Antibody Fv design against an ArnR1-like winged helix-turn-helix protein

The target is a bacterial ArnR1-like winged helix-turn-helix domain-containing protein, possibly just one domain of it.

Target sequence: MACINNDGTLTESARRLLGKLTVPTAPEELSKRIGQPVFRVRSSLREMEAAGLVQASEGKFLMTEAGKKLTAESSRVYE

Starting Fv, numbered sequentially along each chain: VH: EVQLVQSGAEVKKPGESLKISCKGSGYTSGTPLFGWVRQMPGKGLEWMGIINTVISLIRYSPSFQGQVTISADKSISTAYLQWSSLKASDTAMYYCARTVVVEGSAALDIWGQGTMVTVSS VL: DIQMTQSPSTLSASVGDRVTITCRASQSISNYLAWYQQRPGKAPKLLIYKASTLQSGVPSRFSGSGSGTEFTLTISSLQPDDFATYYCQHTNSNSLPKTFGQGTKVEIK

Predicted starting complex, target first:
């Protein structure tokens, strides 16, 4: 599952997943929260890590500053 | 009032290089998703491409791939559009615009004032 | 590439008229459609995004409808400031280029 759309914008699924990563969170916990199979969650996290949007430590994932900036950008129209 | 300010009008000859700019200001939380749009004299709008300055990613319309270079300097909130060798057919108004995403829809919500580029011998 | 075709290309109307502009996509774009207004000598201005959502600060006489391949911009009662050219654009982040329609010029009758 791609985390970046063809136009370089954040996918809706990636944006929602990033919103759950304000604290270090394990893939198994994310799987339960978003109702997706763990293998799909791990695939998405790997893609976001490669894009620099999350970072991994001891099996848990946390949104980076880059991830925060893209998530904030997605909500600007409503302000 | 205008939150994207573009560089001034340019009069050039074919074969010359050019780099025009678009600076964002008055902003609190943004990463700029800068889009570029061409409008040839008397014609409609053409989407040229976008830069995501957060992940340093650039996407071009196929019609403009290899014809222009999009770039940015994040430290001064500025996007650039650049030609290495201008043609008369590059004569147009060039707009920058902020791209915002709402539920998978990426619209251009704030526009610069435009930079007129005239290329003639 | 997705082609966006607007109709009519030019439209003559009087203040107070109800004006309708159509935009047709060559393939389904769901509701990923924006409308822009460009007054003579000015930069374009976003009016509507997601086919029917009014941008902040845009007068309520503007409305948008449609999904799939056919979309409509309506001005319920044309005002002097509304004489301008209107453009649709598909905005699906996974479909490039994000092509504009050719424009519809609304002129004074």
């Amino acid at each position: 599952m791609a985390c970046i759309n063809n136009d370089g914008t954040l996918t809706e699924s990636a944006r929602r997943l990033l919103g759950k990563l304000t604290v270090p969170t394990a893939p198994e916990e994310l799987s339960k929260r978003i109702g997706q199979p763990v293998f799909r969650v791990r695939s998405s996290l790997r893609e976001m890590e490669a894009a620099g949007l999350v970072q991994a430590s001891e099996g848990k994932f946390l949104m980076t500053e880059a991830g925060k900036k893209l998530t904030a950008e997605s909500s600007r129209v409503y302000e | 009032e205008v939150q994207l300010v573009q560089s001034g009008a340019e009069v050039k000859k074919p074969g010359e290089s050019l780099k025009i700019s678009c600076k964002g200001s008055g902003y609190t939380s943004g990463t700029p998703l800068f889009g570029w749009v061409r409008q040839m004299p008397g014609k409609g709008l053409e989407w040229m491409g976008i830069i995501n300055t957060v992940i340093s990613l650039i996407r071009y319309s196929p019609s403009f791939q290899g014809q222009v270079t999009i770039s940015a300097d994040k430290s001064i909130s500025t996007a650039y559009l650049q030609w290495s060798s201008l043609k008369a057919s590059d004569t147009a108004m060039y707009y920058c615009a902020r791209t915002v995403v709402v539920e998978g829809s990426a619209a251009l919500d704030i526009w610069g004032q435009g930079t007129m580029v005239t290329v003639s011998s | 590439d997705i082609q966006m075709t607007q109709s009519p290309s030019t439209l003559s109307a009087s203040v107070g008229d109800r004006v309708t502009i159509t935009c047709r996509a060559s393939q389904s774009i769901s509701n990923y459609l924006a409308w822009y207004q460009q007054r003579p000598g000015k930069a374009p201005k976003l009016l509507i995004y997601k086919a029917s959502t009014l941008q902040s600060g845009v007068p309520s006489r503007f409305s948008g409808s449609g999904s799939g391949t056919e979309f409509t911009l309506t001005i319920s009662s044309l005002q002097p400031d509304d004489f301008a050219t209107y453009y649709c654009q598909h905005t699906n982040s996974n479909s490039l280029p994000k092509t504009f329609g050719q424009g519809t010029k609304v002129e004074i009758k």

All structures and effects on binding here are a model's predictions, and none has been measured.

The first candidate combines heavy R59S with light S93A, and the pair appears detrimental to predicted binding. In the parent (the best design so far, here the starting Fv), heavy Arg59 in CDR-H2 hydrogen bonds to the backbone of target Asn6, while light Ser93 in CDR-L3 hydrogen bonds to target Asp7 and Thr9. The candidate cannot be placed reliably on the target. Losing arginine's reach or the serine hydroxyl could each loosen the hold on this polar loop.

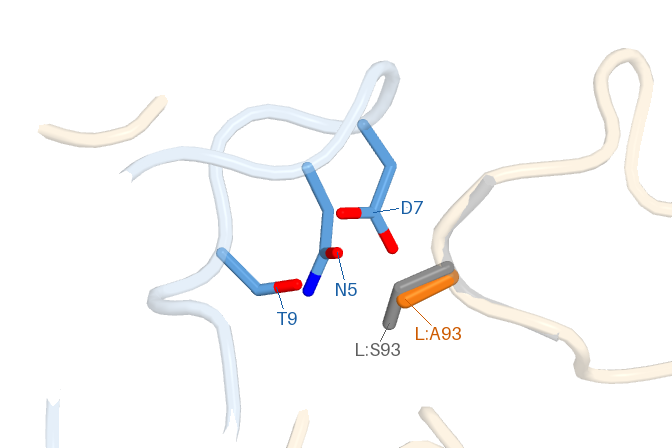
Light S93A beside target Asn5, Asp7 and Thr9, with the old side chain in gray, the new one in orange and target residues in blue. These views use one predicted model apiece and draw its polar contacts as dashes; the discussion ignores those that don't recur across predictions.

The binder with heavy Y27K and N52K is predicted to underperform the parent by a wide margin. Heavy Tyr27 in CDR-H1 only grazes target Glu73 and Arg76, whereas heavy Asn52 in CDR-H2 hydrogen bonds to the backbone of target Gly8. The model finds no dependable arrangement for the new complex. A long, charged lysine may fit poorly where asparagine meets the backbone, though the substitutions are not tested apart.

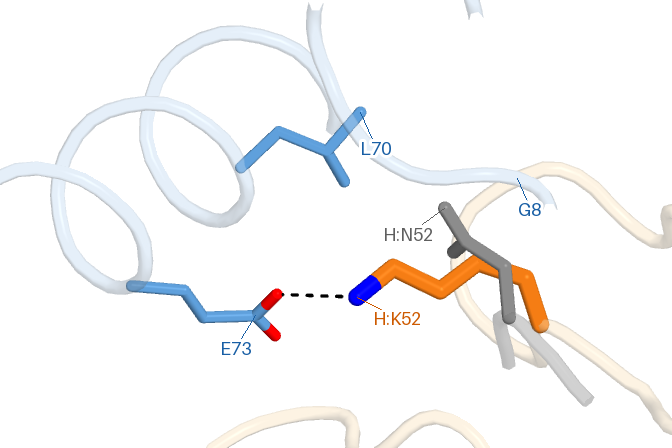
Heavy N52K with target Gly8, Leu70 and Glu73.

For heavy Y27S with T31R, predicted affinity is about level. Both sit in CDR-H1. Heavy Ser27 gives up the tyrosine's faint contacts, and heavy Arg31 brushes target Glu73, Ser74 and Arg76 without forming a salt bridge. Heavy Leu57 also settles against target Gly8. The substituted positions seem peripheral, and the parent stays.

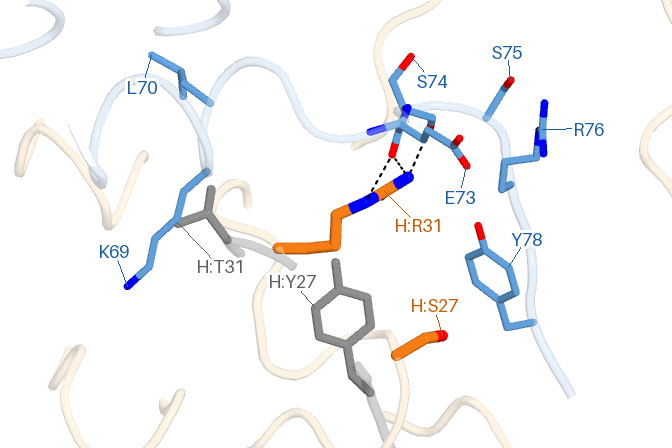
Heavy T31R and Y27S near target Glu73, Ser74 and Arg76.

Heavy V100I with light N94Y appears inconsequential for predicted binding. In CDR-H3, heavy Val100 lies against target Val77, and the isoleucine lies against target Arg76 instead. Light Tyr94 in CDR-L3 loses the asparagine's side-chain hydrogen bonds to target Asn5 and Asn6 but still bonds to Asn6 through its own backbone. That surviving link may be enough, or the substitutions may offset each other. Neither is kept.

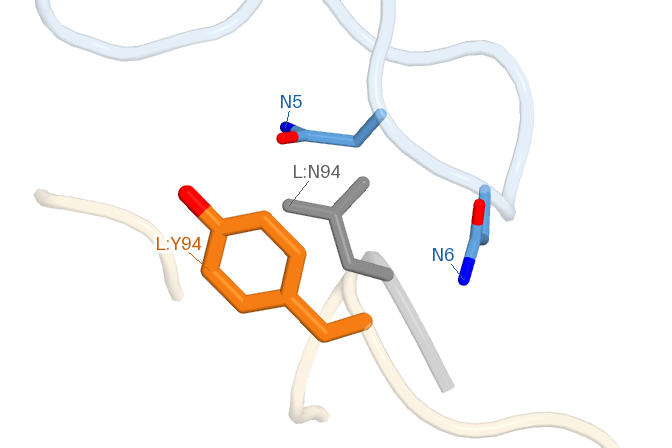
Light N94Y beside target Asn5 and Asn6.

The candidate with heavy R98N and light L96N is expected to bind far more weakly than the parent. Heavy Arg98 in CDR-H3 rests against target Arg76 despite their like charges, and light Leu96 in CDR-L3 covers target Asp7. With asparagine at both positions, the binding geometry is too uncertain to read. Relieving the apparent repulsion does not rescue the pair, perhaps because short polar groups cannot replace the packing of the original side chains.

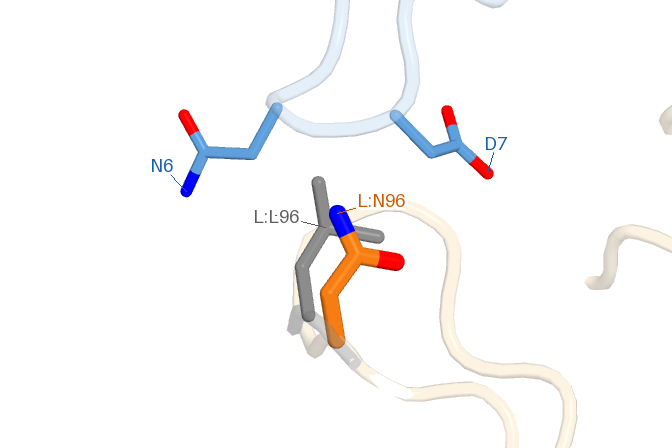
Light L96N beside target Asn6 and Asp7.

With heavy A106S and light Y49W, predicted affinity goes up, and this candidate becomes the parent. Heavy Ala106 in CDR-H3 only skims target Asp7 and Thr9, but serine adds a hydroxyl that hydrogen bonds to Asp7. In the light framework, Trp49 does not hold the tyrosine's contact with target Val77 in this model. Light Asn94 gains packing on target Asn6, while heavy Arg59 loses it on Asp7. A small donor beside the carboxylate is the likelier source of the gain, although it is not isolated.

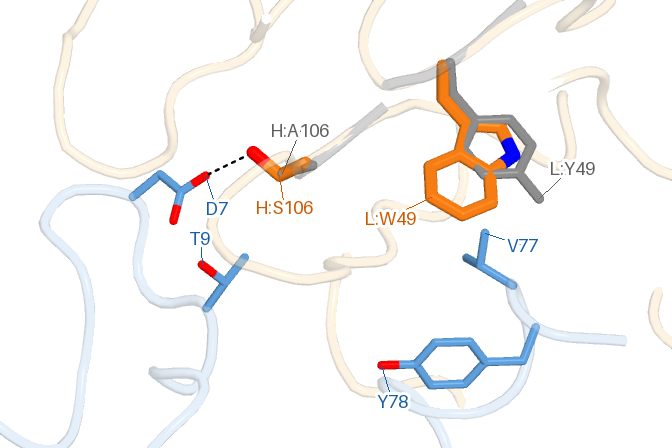
Heavy A106S and light Y49W with target Asp7, Thr9, Val77 and Tyr78.

Heavy V102L with light S93R appears to weaken binding in the model. Heavy 102 in CDR-H3 goes from a glancing contact with target Ser74 to nothing consistent. Light Arg93 forms a salt bridge with target Glu12 and bonds to the backbone of target Leu10, but loses the serine's side-chain bonds to Asp7 and Thr9. Heavy Leu33 and Ile50 also lose their packing on the target loop, and light Asn94 its bond to Asn5. The arginine plausibly costs its neighbors more than the salt bridge returns.

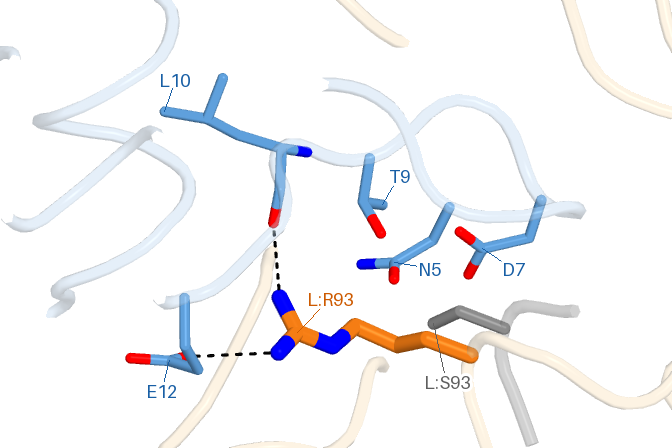
Light S93R with target Asn5, Asp7, Thr9, Leu10 and Glu12.

The binder with heavy T28S and P32L is predicted to match the parent, which is retained. In CDR-H1, position 28 makes no lasting contact as either residue. Heavy Pro32 sits against target Leu70 and Glu73, and leucine shifts to Lys69 and Glu73, apparently an even trade along the helix. Heavy Arg59 regains its packing on target Asp7.

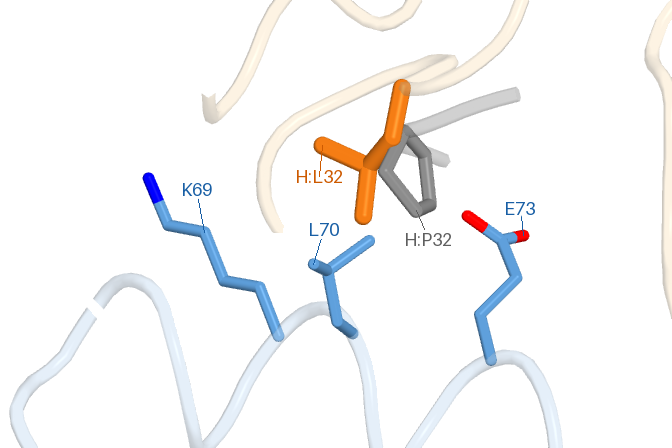
Heavy P32L against target Lys69, Leu70 and Glu73.

For heavy T31A with L57R, computed affinity falls. Heavy 31 grazes target Glu73 before and after. Heavy Leu57 in CDR-H2 lightly touches target Ile4 and Gly8, and arginine adds only a faint contact with Asn5. These small differences do not explain the loss, though a charge without a partner may be unwelcome beside Ile4.

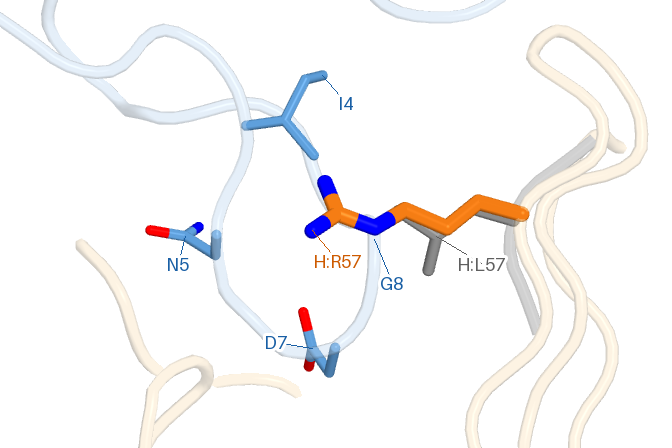
Heavy L57R near target Ile4, Asn5 and Gly8.

Heavy R98H with D109E, both in CDR-H3, looks detrimental to modelled binding. In this parent, heavy Arg98 forms a salt bridge with target Glu73 while remaining near Arg76. The shorter, mostly neutral histidine hardly reaches either. Heavy Glu109 newly hydrogen bonds to and packs against target Tyr78, which the aspartate did not engage. That gain seems insufficient to replace the arginine's reach and charge.

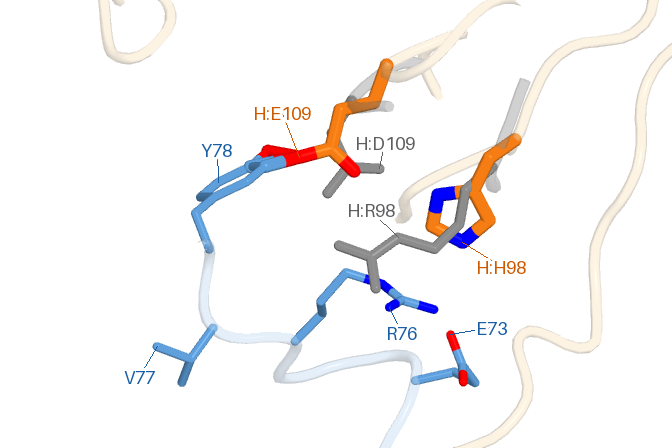
Heavy R98H and D109E with target Glu73, Arg76 and Tyr78.

The candidate with heavy I55L and T99V is predicted to outbind the parent and replaces it. Heavy Ile55 in CDR-H2 packs against target Ile4, and leucine, branching farther from the backbone, reaches target Leu70 as well. Heavy 99 in CDR-H3 stays at the edge of target Thr9. Heavy Arg59 recovers its packing on Asp7, while light Ser93 loses its side-chain bonds to Asp7 and Thr9 and light Leu96 loses contact with Asn6. Fuller hydrophobic coverage is a reasonable explanation, though Val99 could contribute by shaping its loop.

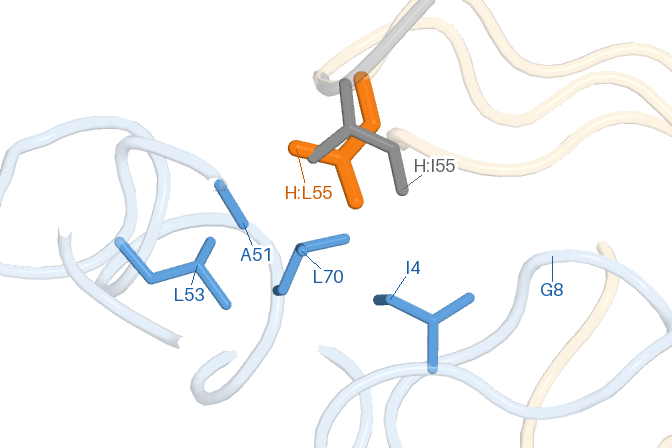
Heavy I55L with target Ile4, Ala51, Leu53 and Leu70.

With heavy T31N and L33T in CDR-H1, predicted affinity drops. Heavy 31 remains marginal beside target Glu73. Heavy Thr33 gives up the leucine's packing on target Thr9 and hydrogen bonds to Glu73, and the salt bridge from heavy Arg98 to that glutamate disappears. The new bond thus seems to come at the expense of more useful contacts.

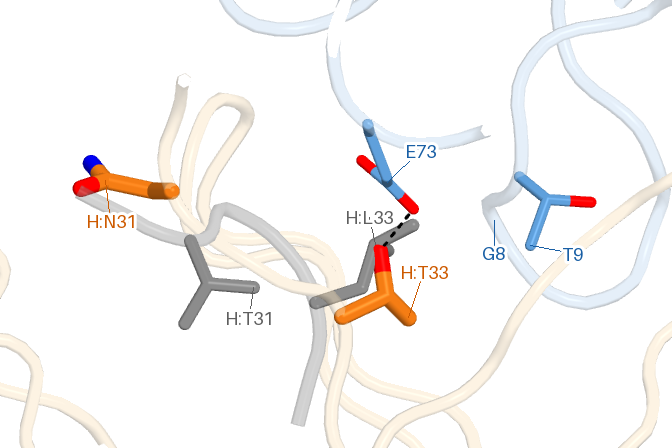
Heavy L33T and T31N near target Gly8, Thr9 and Glu73.

Heavy G104D with light W49Y appears beneficial to predicted binding, and the pair passes into the parent. Heavy Gly104 in CDR-H3 has no stable contact in the preceding design. Aspartate hydrogen bonds to target Asn5 and the backbone of Glu12, and packs against Glu12. Although that residue is also acidic, it lies in a helix near the loop, where exposed backbone NH groups could suit a carboxylate. Light 49 returns to tyrosine and loses the contact with target Val77 that tryptophan makes in the parent's model, while heavy Leu57 closes on Gly8. The contacts point to the aspartate, without proving it.

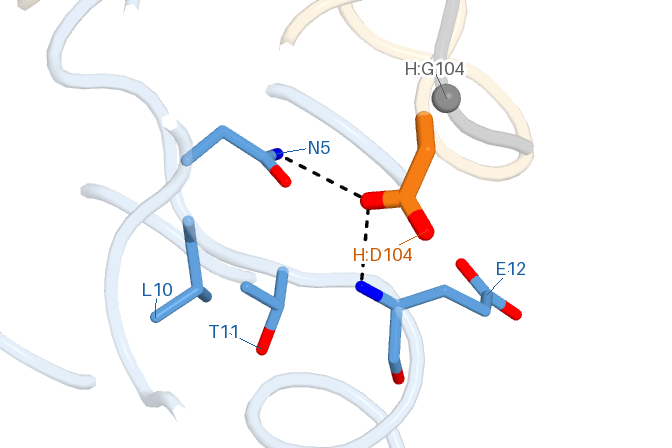
Heavy G104D with target Asn5, Leu10, Thr11 and Glu12.

The binder with heavy P32Y and light N94L is expected to fall far short of the parent. Heavy Tyr32 touches target Lys69 in place of Leu70 and Glu73. Light Leu94 still packs against target Asn5 but loses all hydrogen bonding to Asn5 and Asn6, including the backbone link that tyrosine preserved. Heavy Leu57 leaves Gly8, and heavy Arg98 moves away from Arg76. Both positions tolerated other residues earlier, so the damage may come from loosening the helix and loop contacts together.

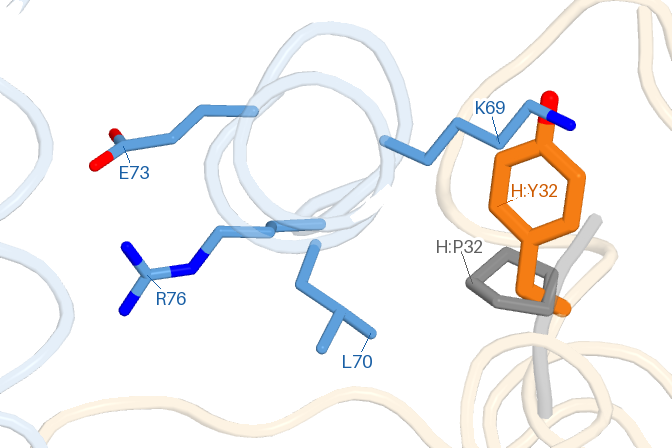
Heavy P32Y with target Lys69, Leu70, Glu73 and Arg76.

For heavy V54L with L57V in CDR-H2, modelled affinity is lower. Heavy 54 lies against target Ala66, Lys69 and Leu70 either way, and heavy 57 stays on target Gly8. The unchanged partners leave the loss unexplained, although leucine may be too large for the space valine fills against the helix.

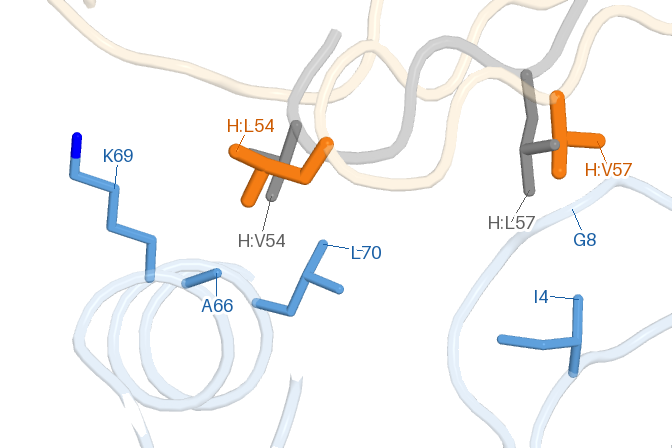
Heavy V54L and L57V with target Ile4, Gly8, Ala66, Lys69 and Leu70.

Heavy T31I with E103D appears to leave predicted binding much as it is. Heavy Ile31 loses the threonine's faint contact with target Glu73. In CDR-H3, heavy Glu103 only skims target Glu12, and aspartate puts its like charge close to that residue. Heavy Pro32 also slips off target Leu70. None of this carries an evident cost, and the parent stands.

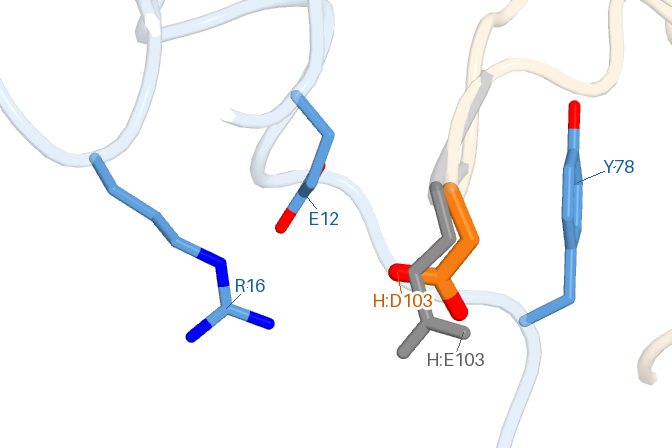
Heavy E103D near target Glu12, Arg16 and Tyr78.

The candidate with heavy T28G and L57I is predicted to bind about as well as the parent and is not adopted. Heavy 28 again stays clear of the target. Heavy Ile57 covers target Gly8 as leucine does, suggesting that a hydrophobic side chain of the same size serves equally well.

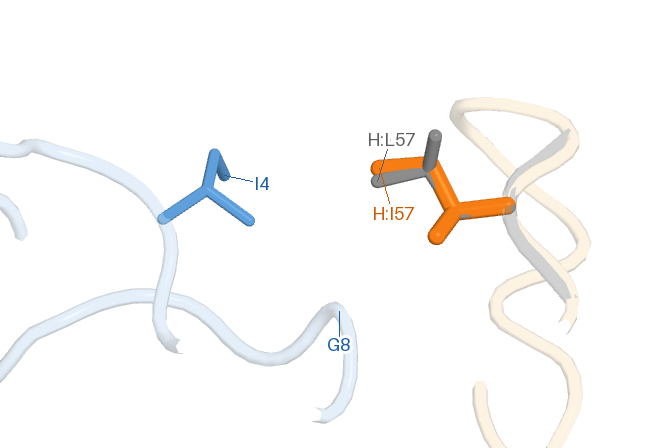
Heavy L57I beside target Ile4 and Gly8.

The best design overall carries heavy I55L, T99V, G104D and A106S, with light 49 back at its original tyrosine. It is predicted to bind far better than the starting Fv, with moderate confidence in the modelled interface.

Final sequence: VH: EVQLVQSGAEVKKPGESLKISCKGSGYTSGTPLFGWVRQMPGKGLEWMGIINTVLSLIRYSPSFQGQVTISADKSISTAYLQWSSLKASDTAMYYCARVVVVEDSSALDIWGQGTMVTVSS VL: DIQMTQSPSTLSASVGDRVTITCRASQSISNYLAWYQQRPGKAPKLLIYKASTLQSGVPSRFSGSGSGTEFTLTISSLQPDDFATYYCQHTNSNSLPKTFGQGTKVEIK

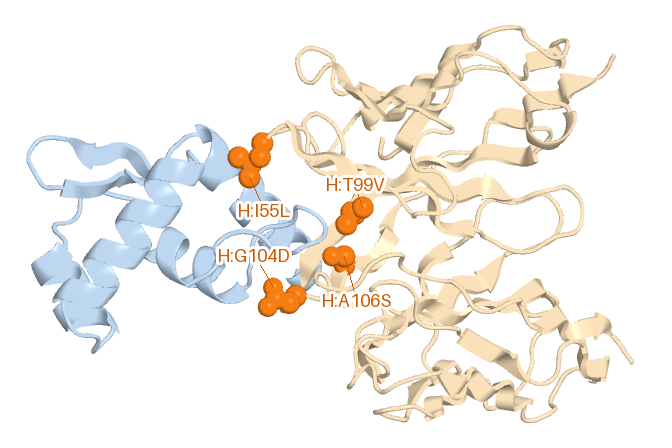
The whole final complex, with the target in pale blue, the binder in pale orange and side chains that differ from the start as orange spheres.

The predictions favor a binder that surrounds the target's loop from Asn5 to Thr9 with well-placed polar groups. Target Asp7 takes a hydrogen bond from heavy Ser106 and a salt bridge from light Lys98, with heavy Ile50 and light Leu96 packed against it. Heavy Asn52 and Arg59 bond to the loop's backbone, light Ser93 and Asn94 line it, and heavy Asp104 links Asn5 to the backbone of Glu12.

Beside that loop, the predictions favor closely fitting aliphatic side chains: valine at heavy 54 against the target helix, leucine at heavy 55 across Ile4 and Leu70, leucine or isoleucine at heavy 57 over Gly8, and leucine at heavy 33 on Thr9. Arginine seems worth keeping at heavy 98 despite nearby target Arg76, while heavy 27, 28 and 31 offer little.

Because substitutions come in pairs, the cautions are inferences. The models disfavor long basic residues at heavy 52, heavy 57 and light 93, extra bulk at heavy 54, a tyrosine at heavy 32 combined with leucine at light 94, and new polar contacts that displace existing packing on the target loop.